The starting design was an antibody Fv, a heavy and a light variable domain, and it had no dependable modelled position on its target, a DUF3319 domain-containing protein from a Vibrio bacterium. All structures and outcomes here were computed, and none was measured.

Target: MPILCSVGRKRESSGSPQAENFNGYALKNDTGEANTWYCFFNGRLIKGSKIAIQKHIEAYIIAKQKAEQQRK

Starting design: VH: EVQLLESGGGLVQPGGSLRLSCAASGFTFSKHDMAWVRQAPGKGLEWVSRIDWFNGNTHYADSVKGRFTISRDNSKNTLYLQMNSLRAEDTAVYYCAGLTPPDYYGGLIFLYYYFAHWGQGTLVTVSS VL: DIQMTQSPSSLSASVGDRVTITCRASQSVSSFLAWYQQKPGKAPKLLIYKASSLHTGVPSRFSGSGSGTEFSLTISGLQPDDFATYYCQQSKSNPWTFGQGTKVEIK

Co-folded model of the target and the binder:
């Protein structure tokens, strides 16, 4: 089968699946679109842009560090 | 007002097949995870299957994996459960369930796995 | 899998009583726990999510508490409408599992 037949038989395949580890959290994007990144974070799924997910994780890490310092 | 209306239950012989449907209204169906939960007569609740709205991924309880297929048609606001190779232990009321609405915060969508919306159920009886 | 164990299996109570149902997880579920009410012949209803948050339209006499492995549902001032079976459910990890149920009956 030529390359065109291969393309014609391909279905629902995301264009460029992406994955990244960020501070121990697995970020994934099944479609390659900018706002379809997702991460399982603290027992729930969060979805959006990679930058928005990263900012959320960073805020959590900072808050956790502050709480640990205050216990000391 | 959210409504979930199941149909397609009935009496079927072991080894048989049945397809359940769930018509949804009152919310943006295409943006909600959907699930099936069943309850055998006189017994507790058992999660059966879930389909994710954001990527279409499917998840199954081990007891039904390989035999049941969850699917959705967003153009019809309908959830489906194809049940094959049915066994007596599959006898139950099958509930269509919608998970809690997402939260939107900081440019993100937060998904939760609590069953906020339930249909009235459809009875599936697997007996000779 | 995370096993959810409820106690008691059933209880008898009078209108006006304070009742408490407990739910234990075989491993930590953090605060990812829900409570449901189910009446005979009816679908379950979500009462409590995130261990202690009241779902919309649920009367304030219902409250949830706990985290980790130990959780409680309390009904303060039991009403005739509250005689039902109650289920806990963990949403921390697949497969999502329910407790066996606690039946609350009229004394």
């Amino acid at each position: 089968m030529p390359i065109l037949c291969s393309v014609g038989r391909k279905r629902e395949s995301s264009g460029s699946p992406q994955a990244e580890n960020f501070n121990g959290y697995a970020l994934k994007n099944d479609t390659g679109e900018a706002n379809t990144w997702y991460c399982f974070f603290n027992g729930r799924l969060i979805k959006g842009s990679k930058i928005a997910i990263q900012k959320h994780i960073e805020a959590y890490i900072i808050a956790k560090q502050k709480a640990e310092q205050q216990r000391k | 007002e959210v409504q979930l209306l199941e149909s397609g239950g009935g009496l079927v012989q072991p080894g048989g097949s049945l397809r359940l449907s769930c018509a949804a209204s009152g919310f943006t169906f295409s943006k909600h995870d959907m699930a099936w939960v069943r309850q055998a007569p006189g017994k507790g609740l058992e999660w059966v299957s879930r389909i994710d709205w954001f990527n279409g991924n499917t998840h199954y309880a081990d007891s039904v994996k390989g035999r049941f297929t969850i699917s959705r048609d967003n153009s019809k606001n309908t959830l489906y459960l194809q049940m094959n190779s049915l066994r007596a232990e599959d006898t139950a009321v099958y509930y269509c369930a919608g998970l809690t609405p997402p939260d939107y915060y900081g440019g993100l969508i937060f998904l939760y796995y609590y069953f906020a919306h339930w249909g009235q159920g459809t009875l599936v009886t697997v007996s000779s | 899998d995370i096993q959810m164990t409820q106690s008691p299996s059933s209880l008898s109570a009078s209108v006006g009583d304070r009742v408490t149902i407990t739910c234990r997880a075989s491993q930590s579920v953090s605060s990812f726990l829900a409570w449901y009410q189910q009446k005979p012949g009816k679908a379950p209803k979500l009462l409590i999510y995130k261990a202690s948050s009241l779902h919309t339209g649920v009367p304030s006499r219902f409250s949830g508490s706990g985290s980790g492995t130990e959780f409680s549902l309390t009904i303060s001032g039991l009403q005739p409408d509250d005689f039902a079976t109650y289920y806990c459910q963990q949403s921390k990890s697949n497969p999502w599992t329910f407790g066996q149920g606690t039946k609350v009956e009229i004394k």

Binder residues carry H: or L: for the heavy or light chain, numbered sequentially along each, and target residues have no prefix. Each design was made from and compared with the template, the best design up to that point.

## Design 1: H:Tyr113 and L:Lys92

This design had aspartate in place of H:Tyr113 in CDR-H3 and phenylalanine in place of L:Lys92 in CDR-L3, neither of which had known contacts. It scored below the start. The pose remained uncertain, so contacts could not explain why.

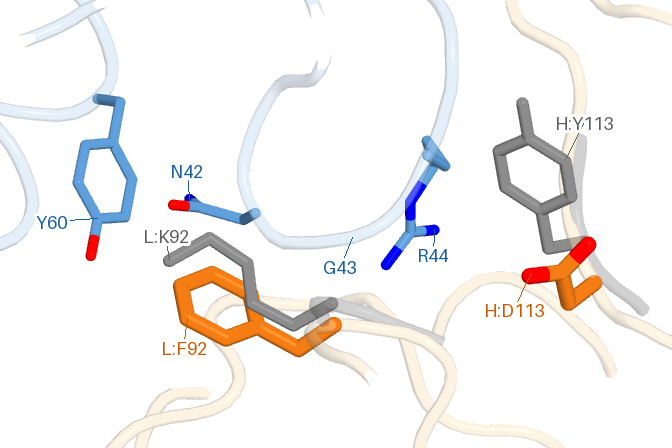
H:Tyr113 to aspartate and L:Lys92 to phenylalanine near Asn42, Gly43 and Arg44, with old side chains gray, new ones orange and target residues blue. Here and below, any dashes link polar atoms that lie close in one sampled model; the text goes by what most predictions agree on, which may be fewer bonds.

## Design 2: H:Leu111 and H:Tyr112

CDR-H3 took glutamine in place of H:Leu111 and aspartate in place of H:Tyr112, again with no reliable contacts beforehand. Predicted binding was much stronger, and this became the template.

A defined pose appeared. H:Gln111 formed a backbone-to-backbone hydrogen bond with Leu45, on a target strand, while H:Asp112 lay against Arg44 and made a salt bridge with it. Strand pairing beside a matched charge plausibly anchored the loop, though neither change was made alone.

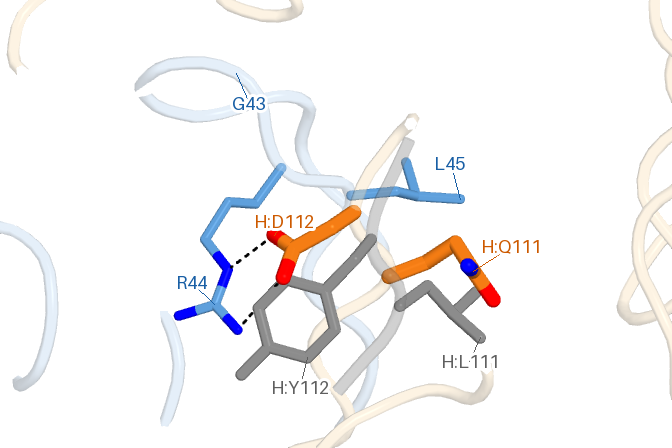
H:Leu111 to glutamine and H:Tyr112 to aspartate, with Gly43, Arg44 and Leu45.

## Design 3: H:Phe54

Asparagine went in place of H:Phe54, a CDR-H2 residue that had rested on Lys47. Predicted affinity rose, and the change was kept.

H:Asn54 hydrogen-bonded to Lys47, which gained salt bridges with H:Asp33 and H:Asp52 while losing contact with H:Ile109. H:Asn55 also reached Thr36. Removing the ring probably let the lysine's charged tip settle among polar partners.

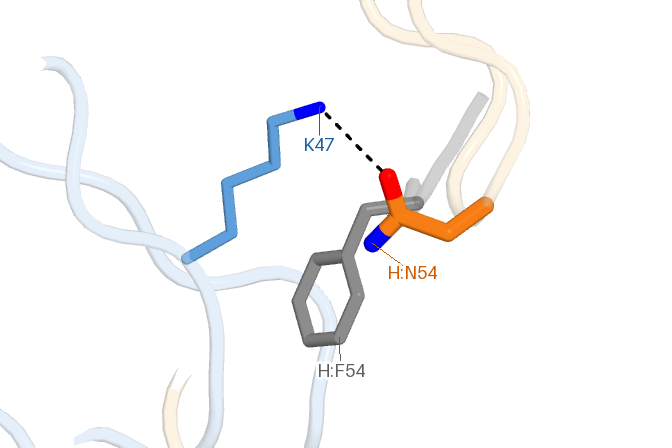
H:Phe54 to asparagine beside Lys47.

## Design 4: H:Asp52

Next came glutamine in place of H:Asp52, one of those salt-bridge partners. The change was computed to be strongly unfavorable.

H:Gln52 only grazed Leu45, and the contacts of H:Asp33 with Lys47 and H:Asn55 with Thr36 disappeared. In this template, the longer, neutral side chain seemed to unsettle the whole arrangement around the lysine.

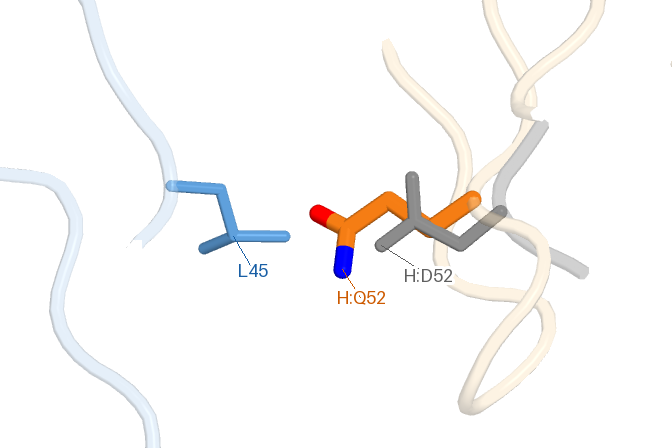
H:Asp52 to glutamine near Leu45.

## Design 5: H:Gln111 and L:Phe32

Leucine returned in place of H:Gln111, the backbone partner of Leu45. Asparagine went in place of L:Phe32 in CDR-L1, which had covered Asn42 and Gly43. Predicted affinity fell sharply.

H:Leu111 kept the backbone bond and added packing on Leu45 and Lys47, but L:Asn32 hardly reached the target loop. Both Lys47 salt bridges and the Thr36 contact were lost. Either crowding at the lysine or the missing aromatic cover could have been responsible.

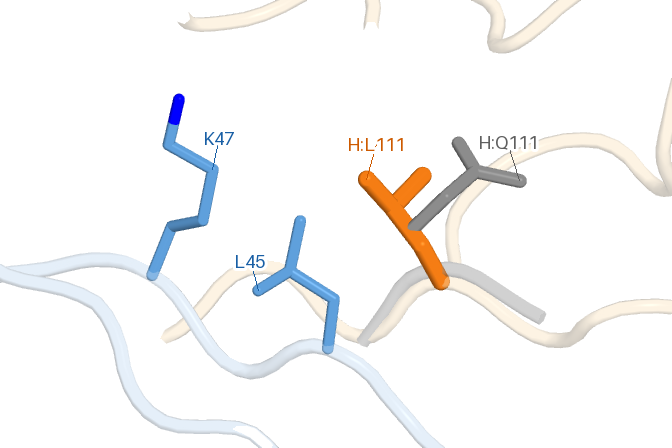
H:Gln111 to leucine, with Leu45 and Lys47.

## Design 6: H:Arg50 and H:Asp112

This design put proline in place of H:Arg50, which had just brushed Leu45 from CDR-H2, and serine in place of H:Asp112, the salt-bridge partner of Arg44. It scored far below the template.

H:Pro50 made no lasting contact and H:Ser112 scarcely met Arg44. H:Gln111 gained contacts with Arg44 and Leu45, but H:Asp33 and H:Asn54 lost their bonds to Lys47, and H:Asn55 left Thr36. Proline may have distorted the base of CDR-H2, although the serine could have contributed too.

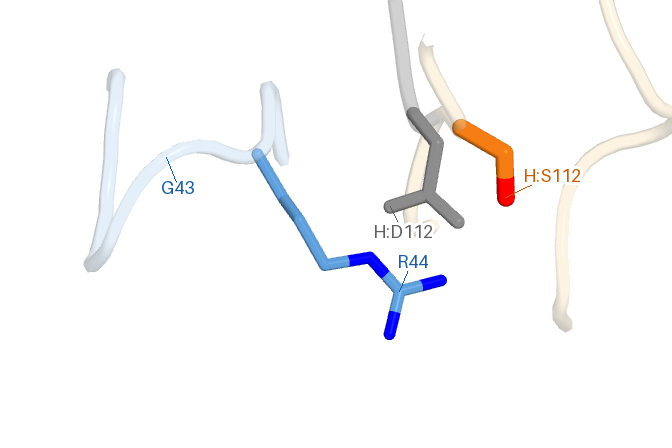
H:Asp112 to serine near Gly43 and Arg44.

## Design 7: H:Arg50

Here the only change was leucine in place of H:Arg50, with its marginal touch on Leu45. Predicted binding was weaker.

The leucine had no consistent target contact. H:Asn55 moved from Thr36 to Tyr38, H:Asn57 bonded to Asp30 and Tyr38, and H:Asn54 lost its bond to Lys47. The arginine therefore seemed to matter indirectly, perhaps by positioning CDR-H2.

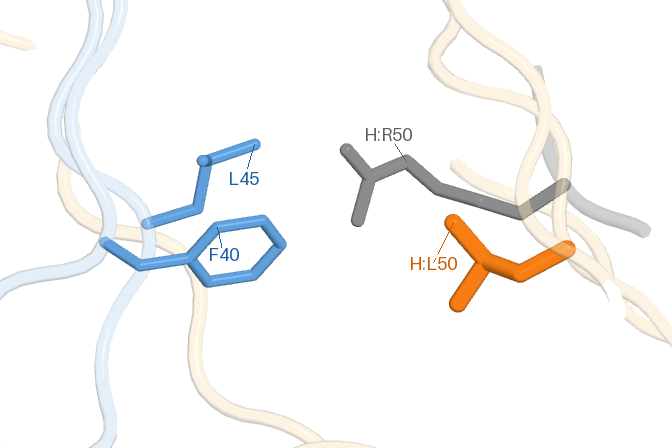
H:Arg50 to leucine, with Phe40 and Leu45.

## Design 8: H:Phe110

Methionine went in place of H:Phe110, the CDR-H3 residue lying across Arg44, Ile46 and His56. Predicted affinity was essentially unchanged, and the template stayed.

Methionine touched the same three residues, suggesting that this spot between strand and helix accepts hydrophobic bulk without needing a ring.

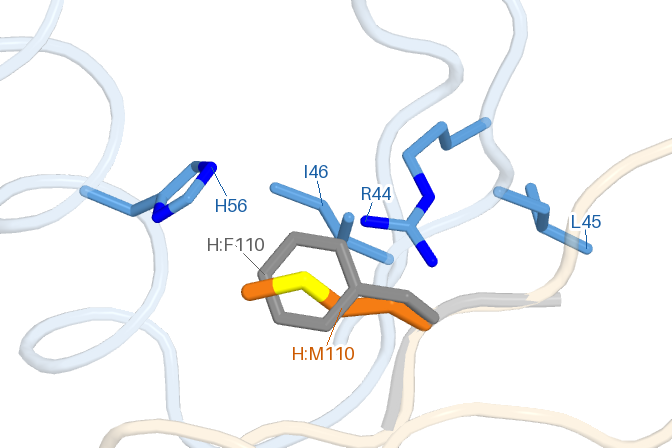
H:Phe110 to methionine among Arg44, Ile46 and His56.

## Design 9: H:Leu108 and H:Phe110

Phenylalanine went in place of H:Leu108, which had nestled against Ile46 and the helix residues Ala52, Ile53 and His56. Its neighbor on Ile46 and His56 also changed, with tyrosine in place of H:Phe110. The pair was expected to reduce affinity greatly.

No reliable pose remained. Both side chains grew, so they may have overfilled the patch, but their effects could not be separated.

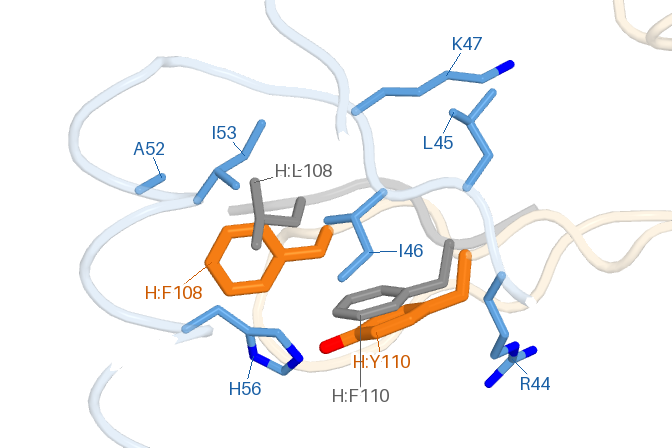
H:Leu108 to phenylalanine and H:Phe110 to tyrosine, with Ile46, Ala52, Ile53 and His56.

## Design 10: H:Thr58 and H:Leu108

This design had asparagine in place of H:Thr58, a CDR-H2 residue with no regular target contact, and valine in place of the helix-packing H:Leu108. It scored below the template.

Valine kept Ile46 and Ala52 but fell short of Ile53 and His56, while H:Asn58 only skimmed Asp30. Lys47 regained H:Ile109 and lost its bond to H:Asn54. Thinner packing on the helix was a plausible cause, though not an isolated one.

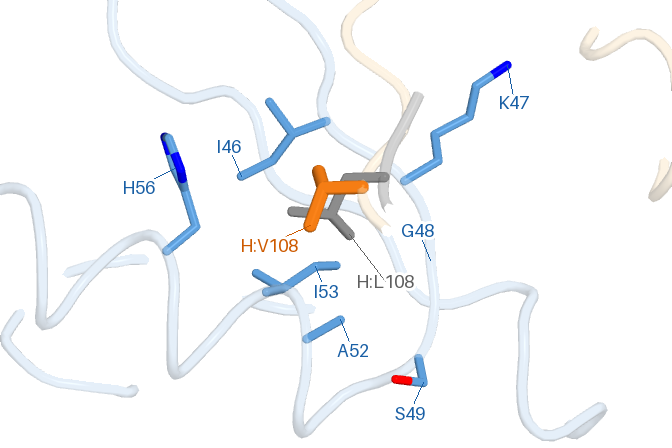
H:Leu108 to valine, with Ile46, Ala52, Ile53 and His56.

## Design 11: H:Tyr113

Asparagine went in place of H:Tyr113, whose ring had leaned on Phe40 and Leu45. The change was computed to be favorable and joined the template.

H:Asn113 hydrogen-bonded to the backbone of Gly43. Glycine leaves its backbone accessible, and a short amide apparently suited this loop edge better than the ring had.

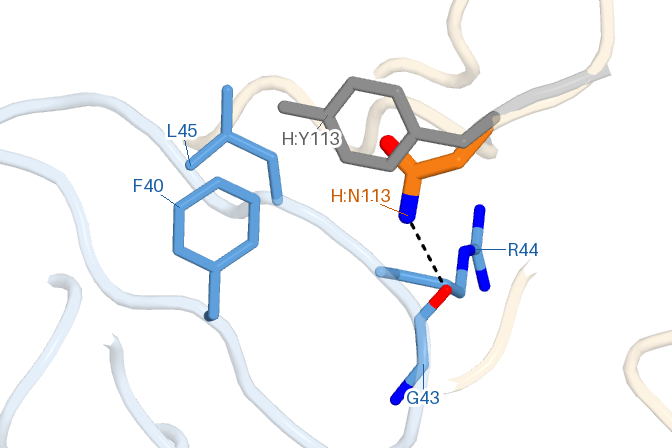
H:Tyr113 to asparagine, with Phe40, Gly43 and Leu45.

## Design 12: H:Asp52 and H:Gly107

Glycine went in place of H:Asp52, which had packed and paired with Lys47, and alanine in place of H:Gly107, a CDR-H3 residue at that lysine's fringe. Predicted binding held about level, so neither was kept.

Both new residues made only glancing contacts. H:Asn113 lost its Gly43 bond, while H:Asn57 gained packing on Leu45 and L:Phe32 on Arg44. Those gains may have compensated, and the salt bridge from H:Asp52 was evidently dispensable here.

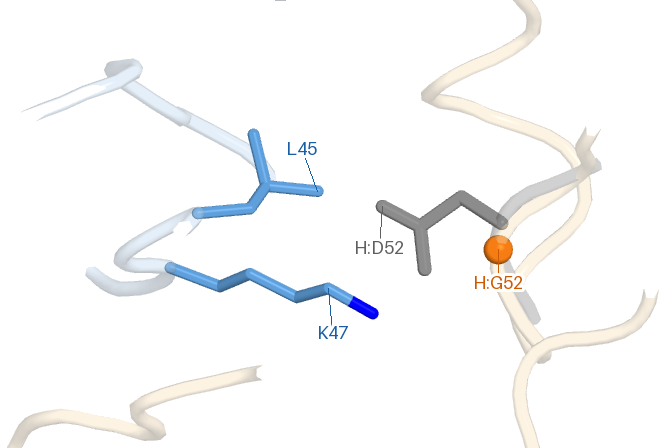
H:Asp52 to glycine near Leu45 and Lys47.

## Design 13: H:Asp52 and H:Asn57

Glutamine again went in place of H:Asp52, the Lys47 partner, now with serine in place of H:Asn57, which had rested on Tyr38. The combination was expected to enhance affinity and became the template.

H:Gln52 spread over Tyr38, Leu45 and Lys47. H:Ser57 kept Tyr38 and hydrogen-bonded to Asp30, and H:Asn55 bonded to the Thr36 backbone, although H:Asp112 lost its salt bridge. The smaller serine may have made room for the glutamine that fared badly in design 4, but H:Asn113 had also arrived since then.

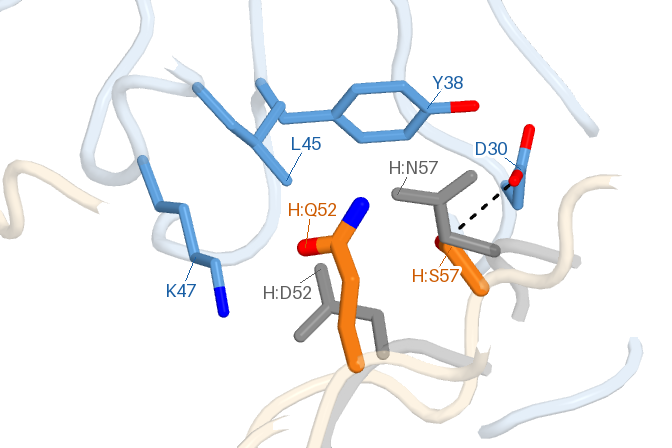
H:Asp52 to glutamine and H:Asn57 to serine, with Asp30, Tyr38, Leu45 and Lys47.

## Design 14: H:Ser57 and H:Asp103

Tryptophan went in place of both H:Ser57, the contact for Asp30 and Tyr38, and H:Asp103 in CDR-H3, then salt-bridged to Arg44. Predicted binding was much weaker.

H:Trp57 lay on Tyr38 and Leu45 and bonded to Asp30 through its backbone, but H:Asn55 lost Thr36 and H:His59 lost Tyr38. H:Trp103 packed on Arg44, which regained its bridge to H:Asp112 but also came close to the positive L:Lys50. Crowding and charge repulsion may both have played a part.

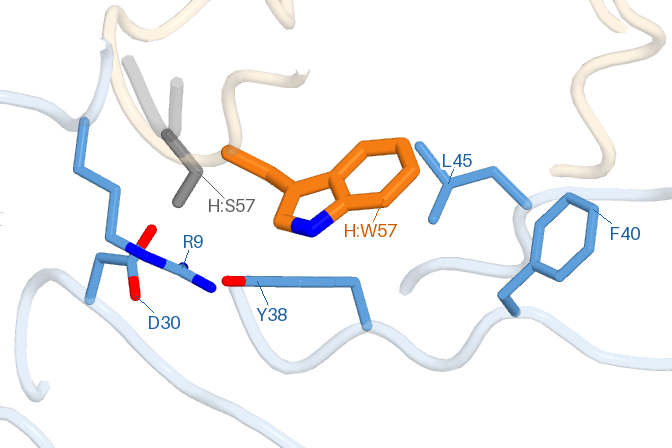
H:Ser57 to tryptophan, with Asp30, Tyr38 and Leu45.

## Design 15: H:Asp112

Tyrosine was restored in place of H:Asp112, which by now only packed on Arg44. The design scored about even with the template and was not carried forward.

Tyrosine also lay against Arg44, while the H:Asp103 salt bridge disappeared. At this stage, packing on the arginine seemed sufficient without a negative charge at this position.

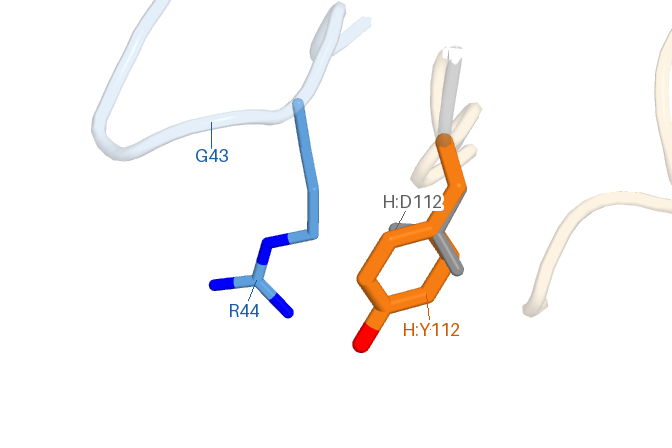
H:Asp112 to tyrosine, with Gly43 and Arg44.

## Design 16: H:Phe110 and H:Asp112

Tyrosine went in place of H:Phe110, on Arg44, Ile46 and His56, and proline in place of H:Asp112, also on Arg44. Predicted affinity fell steeply.

The model no longer placed the binder reliably. Proline may have disrupted the adjacent strand pairing. H:Tyr110 was also suspect, since both designs carrying it lost their pose, but it was never tried alone.

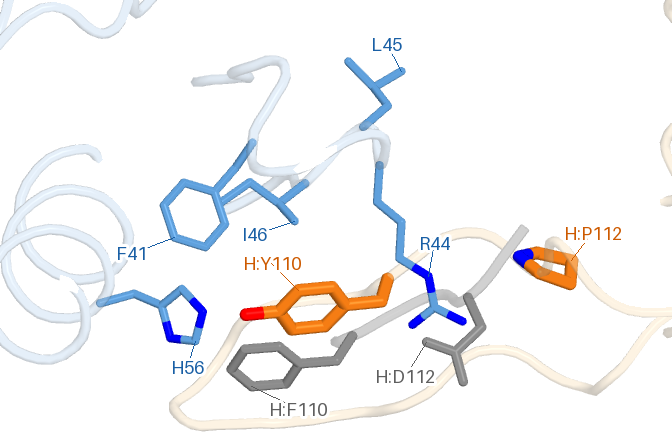
H:Phe110 to tyrosine and H:Asp112 to proline, with Arg44, Leu45, Ile46 and His56.

## What the predictions favor

Design 13 was the best overall, scoring far above the start with a confidently modelled interface. It carried H:Gln52, H:Asn54, H:Ser57, H:Gln111, H:Asp112 and H:Asn113.

Final design: VH: EVQLLESGGGLVQPGGSLRLSCAASGFTFSKHDMAWVRQAPGKGLEWVSRIQWNNGSTHYADSVKGRFTISRDNSKNTLYLQMNSLRAEDTAVYYCAGLTPPDYYGGLIFQDNYFAHWGQGTLVTVSS VL: DIQMTQSPSSLSASVGDRVTITCRASQSVSSFLAWYQQKPGKAPKLLIYKASSLHTGVPSRFSGSGSGTEFSLTISGLQPDDFATYYCQQSKSNPWTFGQGTKVEIK

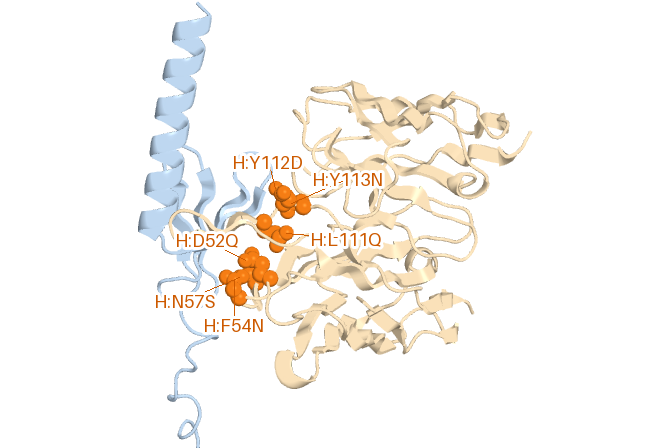
The whole final complex, with the target pale blue, the binder pale orange and side chains differing from the start as orange spheres.

The predictions favor a CDR-H3 paired with the target's strand, H:Ile109 and H:Gln111 bonding backbone to backbone with Lys47 and Leu45. Beside it, the patch around Ile46 and the helix suits leucine at H:108 and phenylalanine or methionine at H:110. Arg44 accepts packing from aspartate or tyrosine at H:112, with a nearby acid optional.

Lys47 favors polar partners, H:Asp33 and H:Asn54, and the Gly43 backbone favors asparagine at H:113. Glutamine at H:52 was favored only as part of a pair, in the design where H:Ser57 reached Asp30 and Tyr38. Aromatic contacts complete the interface, with H:His59 on Tyr38 and Phe40, L:Trp96 on Phe40, and L:Phe32 over Asn42 and Gly43.

The predictions argue against replacing H:Arg50, despite its faint contact. On the weaker evidence of paired changes, they also discourage resizing H:Leu108, tyrosine at H:110, proline at H:112, tryptophans at H:57 and H:103, and combining leucine at H:111 with the loss of L:Phe32.